Scientist: Which surface of this target, a C2 domain-containing protein, does the nanobody cover?

The target sequence is: MENMEKYVVICYAVHEEKIERYKTFDNKKDAYIFVKEDSQNLYKQKSHNSDDDWNAKIDFTCGDDGVAYLSVDDKEYIWTWEVIEIN

The starting binder is: EVQLVESGGGLVQAGGSLRLSCAASGFSISPNYMGWYRQAPGKQRVVVASILGDTYKKYPDSVKGRFTISRDNAKNTVYLQMNSLKPEDTAVYYCAKMSPVLRRAIHWGQGTQVTVSS

The two are predicted to dock like this:
Amino acid sequence: MENMEKYVVICYAVHEEKIERYKTFDNKKDAYIFVKEDSQNLYKQKSHNSDDDWNAKIDFTCGDDGVAYLSVDDKEYIWTWEVIEIN
Amino acid sequence: EVQLVESGGGLVQAGGSLRLSCAASGFSISPNYMGWYRQAPGKQRVVVASILGDTYKKYPDSVKGRFTISRDNAKNTVYLQMNSLKPEDTAVYYCAKMSPVLRRAIHWGQGTQVTVSS
């Protein structure tokens, strides 16, 4: 039986111009769920570890359409999530 | 269905200003990387502004200080304020939904003509 991965989720570190993580899926619904879970997990991790003395600005937005955006330390660190159709 | 509809183009004298609008439908602009491109006659389409979030904005040197990209998430609309316009700014201007990874537009609007006369 042919394995038909059709979608890749990419977490892109904009500040480094590098792919930080990726994962493939055979359907769009699971890819969208992963965007939401992975971005929220990173958001929670960064907001928990933030240095309160600097009052660091965290900006997080996650859509229902397979995209998310996280900025930490007033745009010094920026990640995006997006779903790319492989075919 | 992703749709991007530009408006606000026209004829303006050098030194003048225009404000372009891009109404988006079929998706939310809020988490998306959005931008403006332009295409002058006989030239390739090039980016002139991009925005991620409310404040992460980029411009090429040719328009930096003259053009400002902004957005209104409640109206699902992206704007380009163009000041101190020059004849070389004459082009069709396109709104785009962009991919940060691919570093290019993945959806385009129909374009709006901007003509800057001497």

Colleague: Mostly a face of beta strands, mixing hydrophobic and acidic side chains. All the structures and shifts in binding here come from computation, not measurement.

Scientist: Each variant is compared with the working design, the best so far. Binder Pro31 in CDR1 rests on target Thr61 and Val67, and Pro100 in CDR3 on target Tyr12 and Thr80. After Pro31→Phe and Pro100→Ser, does it bind more or less avidly?

Colleague: Far less avidly, the prediction says. No reliable pose emerges, so contacts cannot explain why.

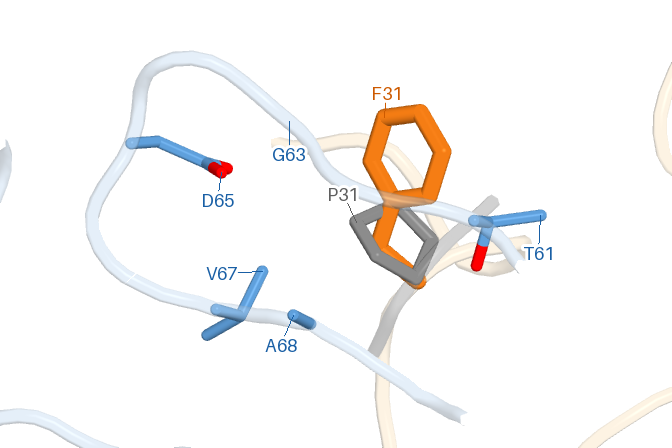
Pro31→Phe, with the old side chain gray, the new one orange, and target residues including Thr61 and Val67 blue. Here and below, any dashes link polar atoms that lie close in one sampled model; the text counts only contacts that most of the models share.

Scientist: Binder Leu52 in CDR2 lies against target Tyr69 and Thr80, while Ser99 in CDR3 hydrogen-bonds to target Glu82. Would Leu52→Ile with Ser99→Tyr be a gain or a loss?

Colleague: A large predicted loss, with no convincing placement. Removing serine's hydrogen bond may contribute, but either replacement could be responsible.

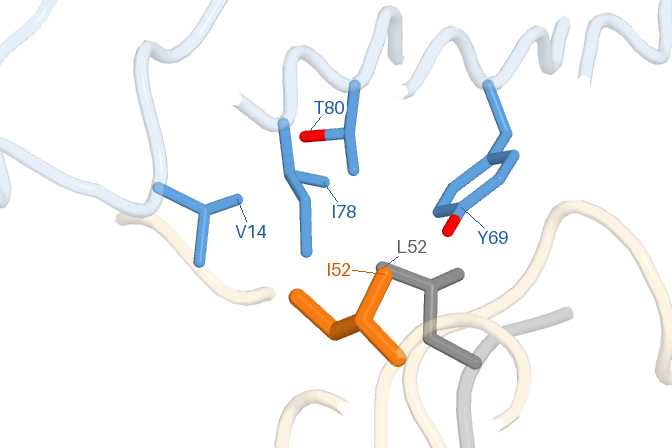
Leu52→Ile beside target Tyr69, Ile78 and Thr80.

Scientist: Binder Val101 touches target Ile10, Tyr12 and Glu82, sharing Tyr12 with binder Pro100. With Pro100→Trp and Val101→Leu, is binding tightened or loosened?

Colleague: Loosened, as modelled. Trp100 meets target Tyr12 and Val14, Leu101 meets target Ile10 and Ile84, and both make backbone hydrogen bonds to Glu82. Binder Arg103 loses its salt bridge to target Glu17, and CDR2 loses contacts with target Lys75, so the added bulk may shift the binder.

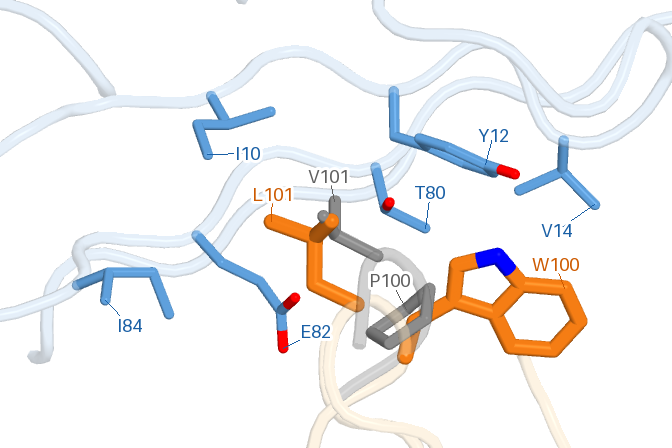
Pro100→Trp and Val101→Leu among target Ile10, Tyr12, Val14 and Ile84.

Scientist: Binder Ser30 grazes target Thr61, and Thr55 makes a backbone hydrogen bond to target Lys75. After Ser30→Gln and Thr55→Ser, is binding more or less avid?

Colleague: Apparently neither; predicted binding looks unchanged. Gln30 hydrogen-bonds to Thr61 and Ser55 to Lys75. These polar contacts may do little more than replace bonds to water.

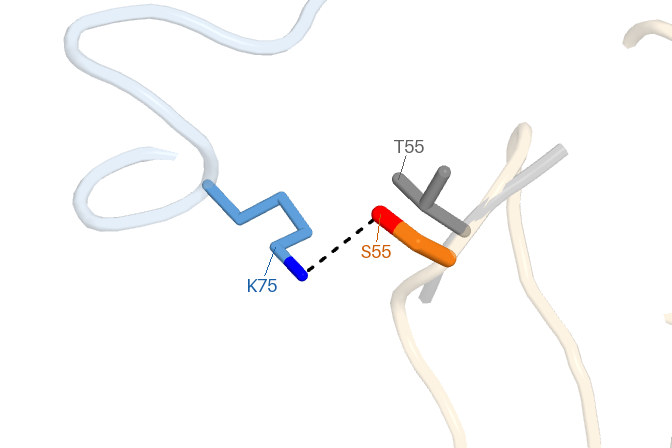
Thr55→Ser beside target Lys75.

Scientist: Binder Ser99 and Val101 both contact target Glu82. Would Ser99→Asp with Val101→Tyr be a gain or a loss?

Colleague: A large computed loss, with no dependable pose. Aspartate may repel Glu82, and tyrosine may be too big for valine's place.

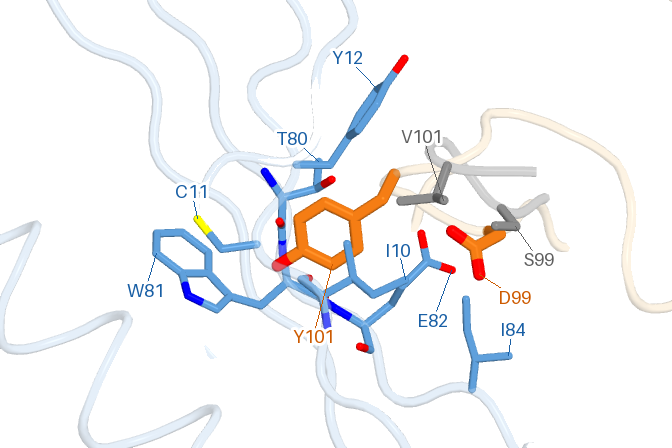
Ser99→Asp and Val101→Tyr, laid onto the earlier design's pose, near target Ile10, Tyr12 and Glu82.

Scientist: With Ser30→Gln, beside target Thr61, and Val101→Leu, where valine touches target Ile10 and Tyr12, is binding tightened or loosened?

Colleague: Loosened, by the look of the prediction, and the pose is uncertain. Gln30 is tolerated alongside Ser55, so suspicion falls on leucine's shape at 101.

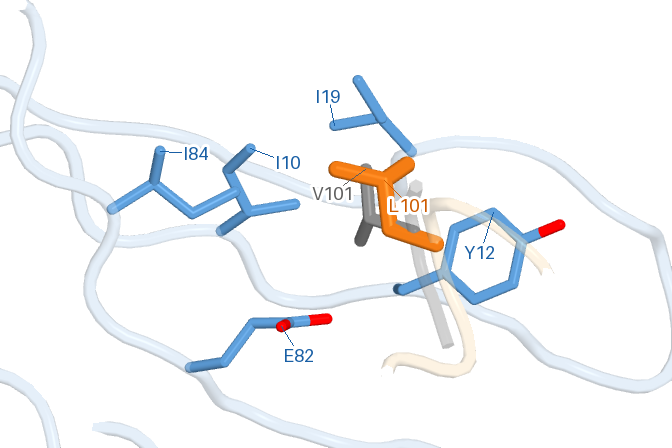
Val101→Leu among target Ile10, Tyr12, Glu82 and Ile84.

Scientist: Binder Pro31 covers target Thr61 and Val67, and Leu52 covers target Tyr69 and Thr80. After Pro31→Lys and Leu52→His, does it bind more or less avidly?

Colleague: Far less avidly, it seems from the model. The binder finds no clear position, perhaps because two nonpolar contacts become polar at once.

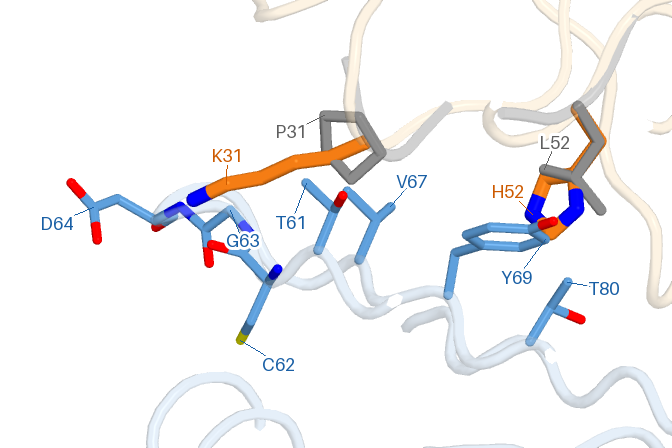
Pro31→Lys and Leu52→His, laid onto the earlier design's pose, near target Thr61, Val67 and Tyr69.

Scientist: Binder Ser30 only brushes target Thr61, while Pro100 sits on target Tyr12 and Thr80. Would Ser30→Gly with Pro100→Phe be a gain or a loss?

Colleague: A large predicted gain, and both enter the working design. Phe100 keeps proline's partners, adds target Val14 and makes a backbone hydrogen bond to target Glu82. Binder Val101 now reaches target Ile84, though CDR2 gives up contacts with target Thr80 and Lys75. Gly30 still hardly meets Thr61, so the ring covering more hydrophobic surface is the likelier cause, although it is not isolated.

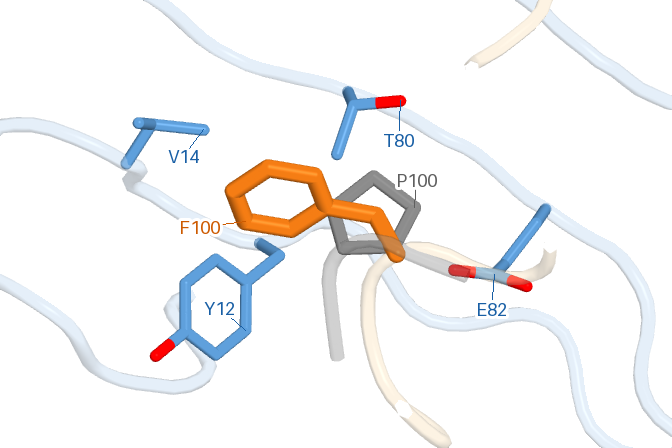
Pro100→Phe among target Tyr12, Val14, Thr80 and Glu82.

Scientist: Binder Leu52 now leans on target Tyr69, which binder Gly53 just skims. With Leu52→Val and Gly53→Ser, is binding tightened or loosened?

Colleague: Greatly loosened, as computed. Both new residues touch Tyr69, but binder Asn32 loses a hydrogen bond to target Asp65, and Val101 its packing against target Glu82. A shorter side chain or a less flexible loop may reseat the binder.

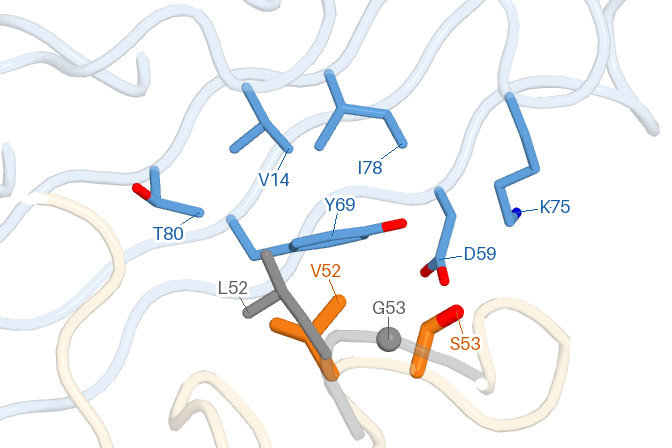
Leu52→Val and Gly53→Ser near target Asp59, Tyr69 and Ile78.

Scientist: After Gly30→Ser, at the fringe by target Thr61, and Leu52→Ile, against target Tyr69, is binding more or less avid?

Colleague: Less avid, the model suggests. Both positions keep their contacts, which leaves the decline unexplained.

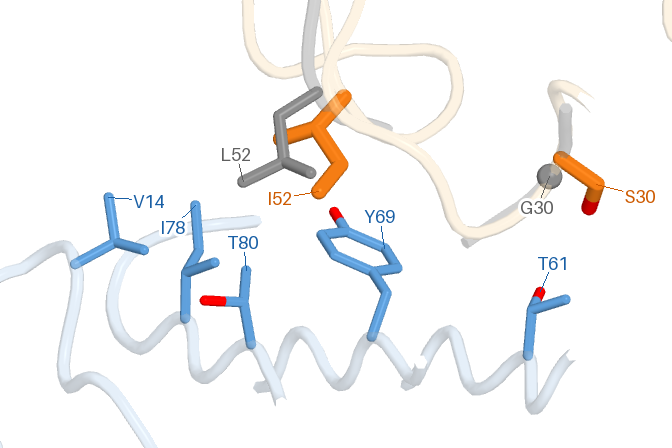
Gly30→Ser and Leu52→Ile with target Thr61, Tyr69 and Thr80.

Scientist: At those same two contacts, would Gly30→Arg with Leu52→Ile be a gain or a loss?

Colleague: A predicted loss. Arg30 settles against Thr61 and Ile52 against Tyr69, while binder Pro31 leaves target Ala68. New hydrogen bonds to target Lys75 and Tyr12 do not compensate. Every variant with Ile52 fares worse, so branching near the backbone may fit poorly there.

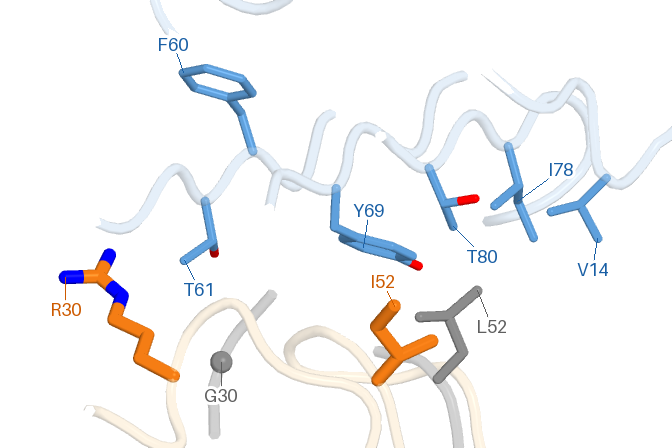
Gly30→Arg and Leu52→Ile with target Phe60, Thr61 and Tyr69.

Scientist: Binder Asn32 bonds to target Asp65 and touches Val67; binder Tyr56 lies on target Val14 and Ile78. With Asn32→Asp and Tyr56→Phe, is binding tightened or loosened?

Colleague: Sharply loosened in the prediction, with no trustworthy pose. Placing a negative charge beside Asp65 is a plausible cause, though the missing tyrosine hydroxyl could matter too.

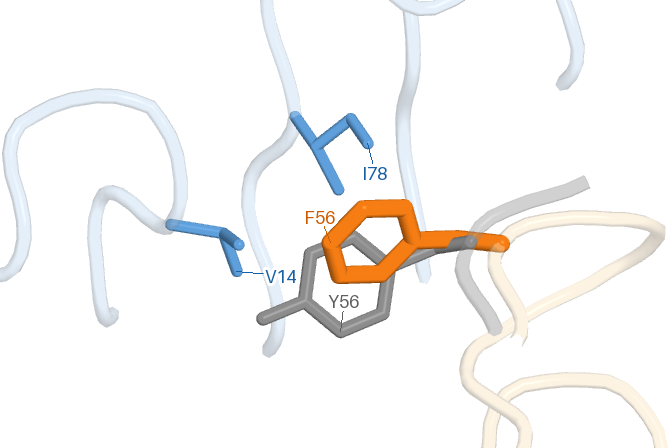
Tyr56→Phe beside target Val14 and Ile78.

Scientist: Binder Val101 nestles among target Ile10, Tyr12, Glu82 and Ile84, while binder Arg103 now lacks a steady partner. After Val101→Ile and Arg103→Gln, does it bind more or less avidly?

Colleague: More avidly, the prediction says, and the working design takes both. Ile101 keeps the same partners and Gln103 has no lasting contact. Isoleucine may fill the space better while keeping valine's branching, but the contacts cannot assign the credit.

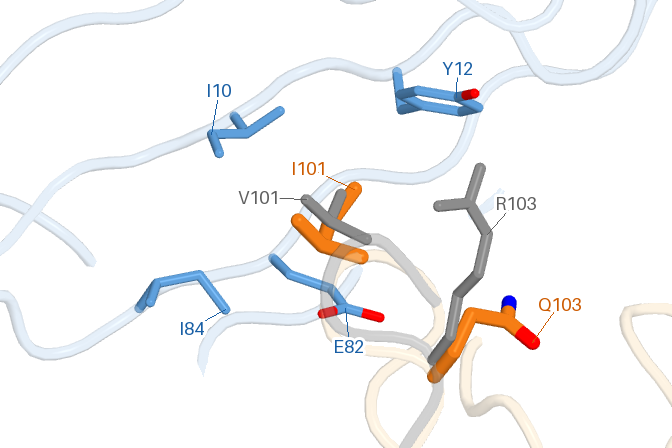
Val101→Ile and Arg103→Gln with target Ile10, Tyr12, Glu82 and Ile84.

Scientist: Binder Asn32 bonds to target Asp65, and Phe100 covers target Tyr12, Val14 and Thr80. Would Asn32→Tyr with Phe100→Ser be a gain or a loss?

Colleague: A large modelled loss, without a settled pose. Serine probably leaves the hydrophobic patch uncovered, and tyrosine may crowd asparagine's site.

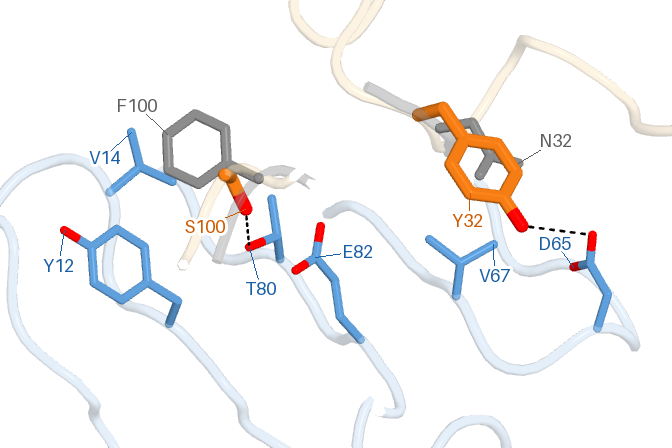
Asn32→Tyr and Phe100→Ser with target Tyr12, Val14, Asp65 and Val67.

Scientist: Binder Phe100 and Ile101 both press on target Tyr12. With Phe100→Met and Ile101→Val, is binding tightened or loosened?

Colleague: Loosened, by the look of the model. Their partners stay the same, so any reason is tentative: flexible methionine and smaller valine may fit less snugly.

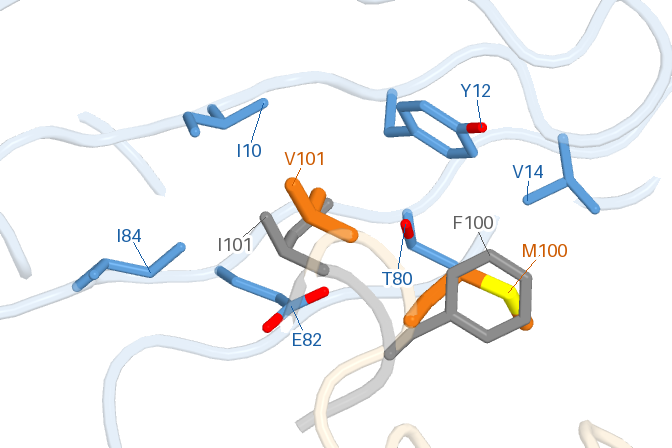
Phe100→Met and Ile101→Val among target Ile10, Tyr12, Val14 and Thr80.

Scientist: Binder Arg104 has no stable contact, whereas Phe100 spans target Tyr12, Val14 and Thr80. Would Phe100→Ile with Arg104→Gly be a gain or a loss?

Colleague: A computed loss. Ile100 holds Tyr12 and Val14 but misses Thr80, probably lacking the ring's reach. Glycine might also slacken the loop.

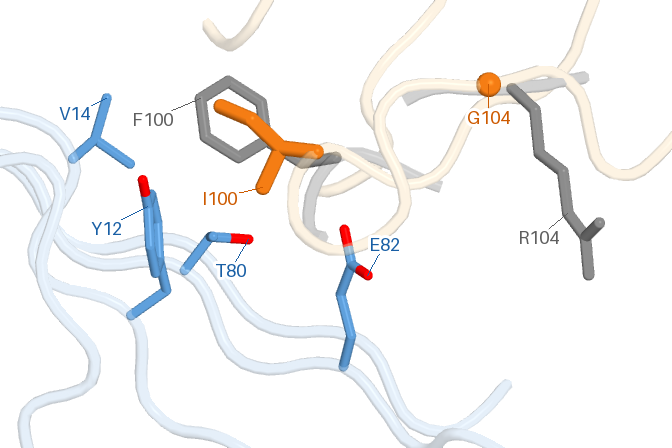
Phe100→Ile and Arg104→Gly with target Tyr12, Val14 and Thr80.

Scientist: In this working design, Leu52 touches target Tyr69 and Thr80, and binder Asp54 sits near the like charge of target Asp59. With Leu52→Phe and Asp54→Asn, is binding tightened or loosened?

Colleague: Much loosened, as predicted. Phe52 keeps both partners and Asn54 gains a backbone hydrogen bond to Asp59, so the contacts do not explain it. The site may prefer leucine's shape.

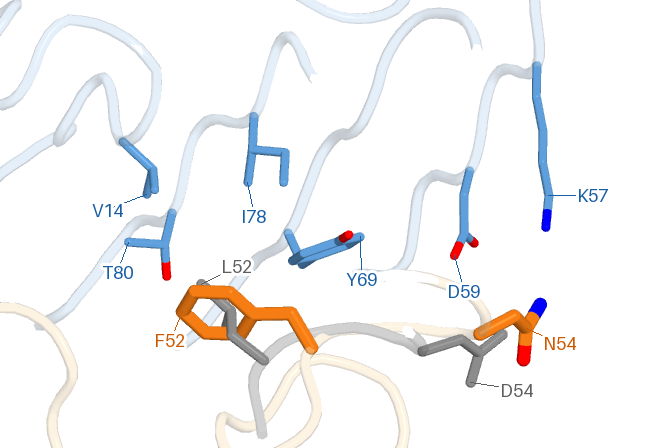
Leu52→Phe and Asp54→Asn near target Asp59, Tyr69 and Thr80.

Scientist: Binder Met98 grazes target Glu82, to which binder Ser99 hydrogen-bonds. After Met98→Arg and Ser99→Tyr, is binding more or less avid?

Colleague: Less avid, according to the model. Arg98 finds no steady partner. Tyr99 lies against target Glu82 and Ile84 without the hydrogen bond, and binder Ile101 loses its packing on Glu82. A small hydrogen-bond donor probably suits 99 better.

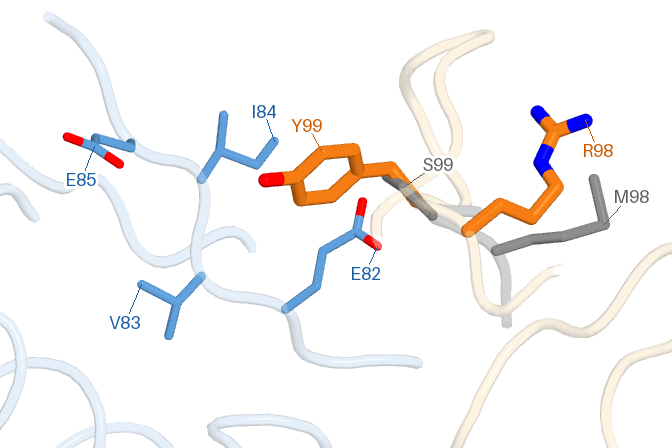
Met98→Arg and Ser99→Tyr near target Glu82 and Ile84.

Scientist: Binder Gly30 lies near target Thr61, and Tyr56 rests on target Val14 and Ile78. Would Gly30→Ser with Tyr56→Val be a gain or a loss?

Colleague: Neither one, as computed. Ser30 touches Thr61, while Val56 scarcely reaches tyrosine's partners. Unless the effects cancel, neither glycine nor that ring seems essential.

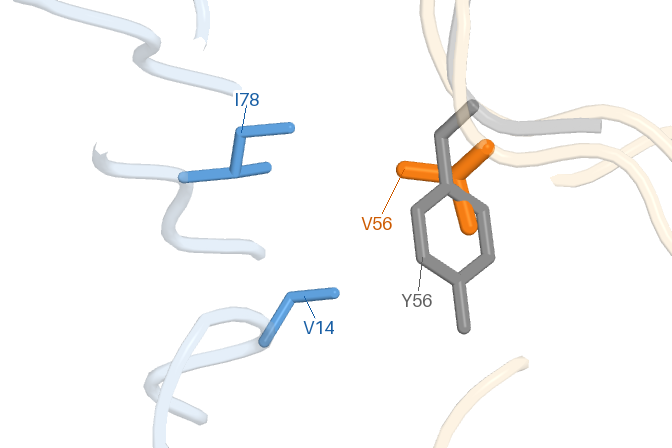
Tyr56→Val beside target Val14 and Ile78.

Scientist: Which design comes out best overall?

Colleague: The one carrying Ser30→Gly, Pro100→Phe, Val101→Ile and Arg103→Gln. It is predicted to bind far better than the start, with a confidently modelled interface.

Its sequence is: EVQLVESGGGLVQAGGSLRLSCAASGFSIGPNYMGWYRQAPGKQRVVVASILGDTYKKYPDSVKGRFTISRDNAKNTVYLQMNSLKPEDTAVYYCAKMSFILQRAIHWGQGTQVTVSS

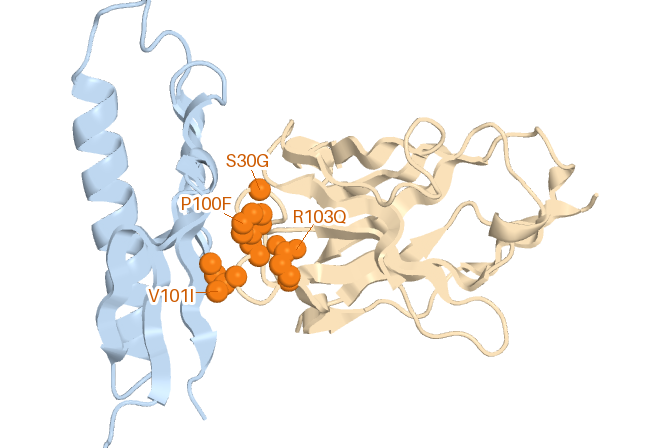
The whole final complex, with the target pale blue, the binder pale orange and side chains that differ from the start as orange spheres.

Scientist: What does this target want from a binder?

Colleague: The predictions favor a hydrophobic CDR3 pair: phenylalanine at 100 over target Tyr12, Val14 and Thr80, and isoleucine at 101 against target Ile10, Tyr12 and Ile84. Both make backbone hydrogen bonds to target Glu82, which binder Ser99 also bonds. They favor keeping binder Leu52 on target Tyr69, binder Pro31 on target Val67, and neutral binder Asn32 beside target Asp65, which also forms a salt bridge with binder Lys97. Positions 30, 55 and 56 look more forgiving.

Because the replacements come in pairs, single-position lessons remain inferences. Still, the predictions argue against acids beside target Asp65 or Glu82, tyrosine at 99, serine or aliphatic substitutes for the ring at 100, leucine or tyrosine at 101, and even conservative replacements of Leu52.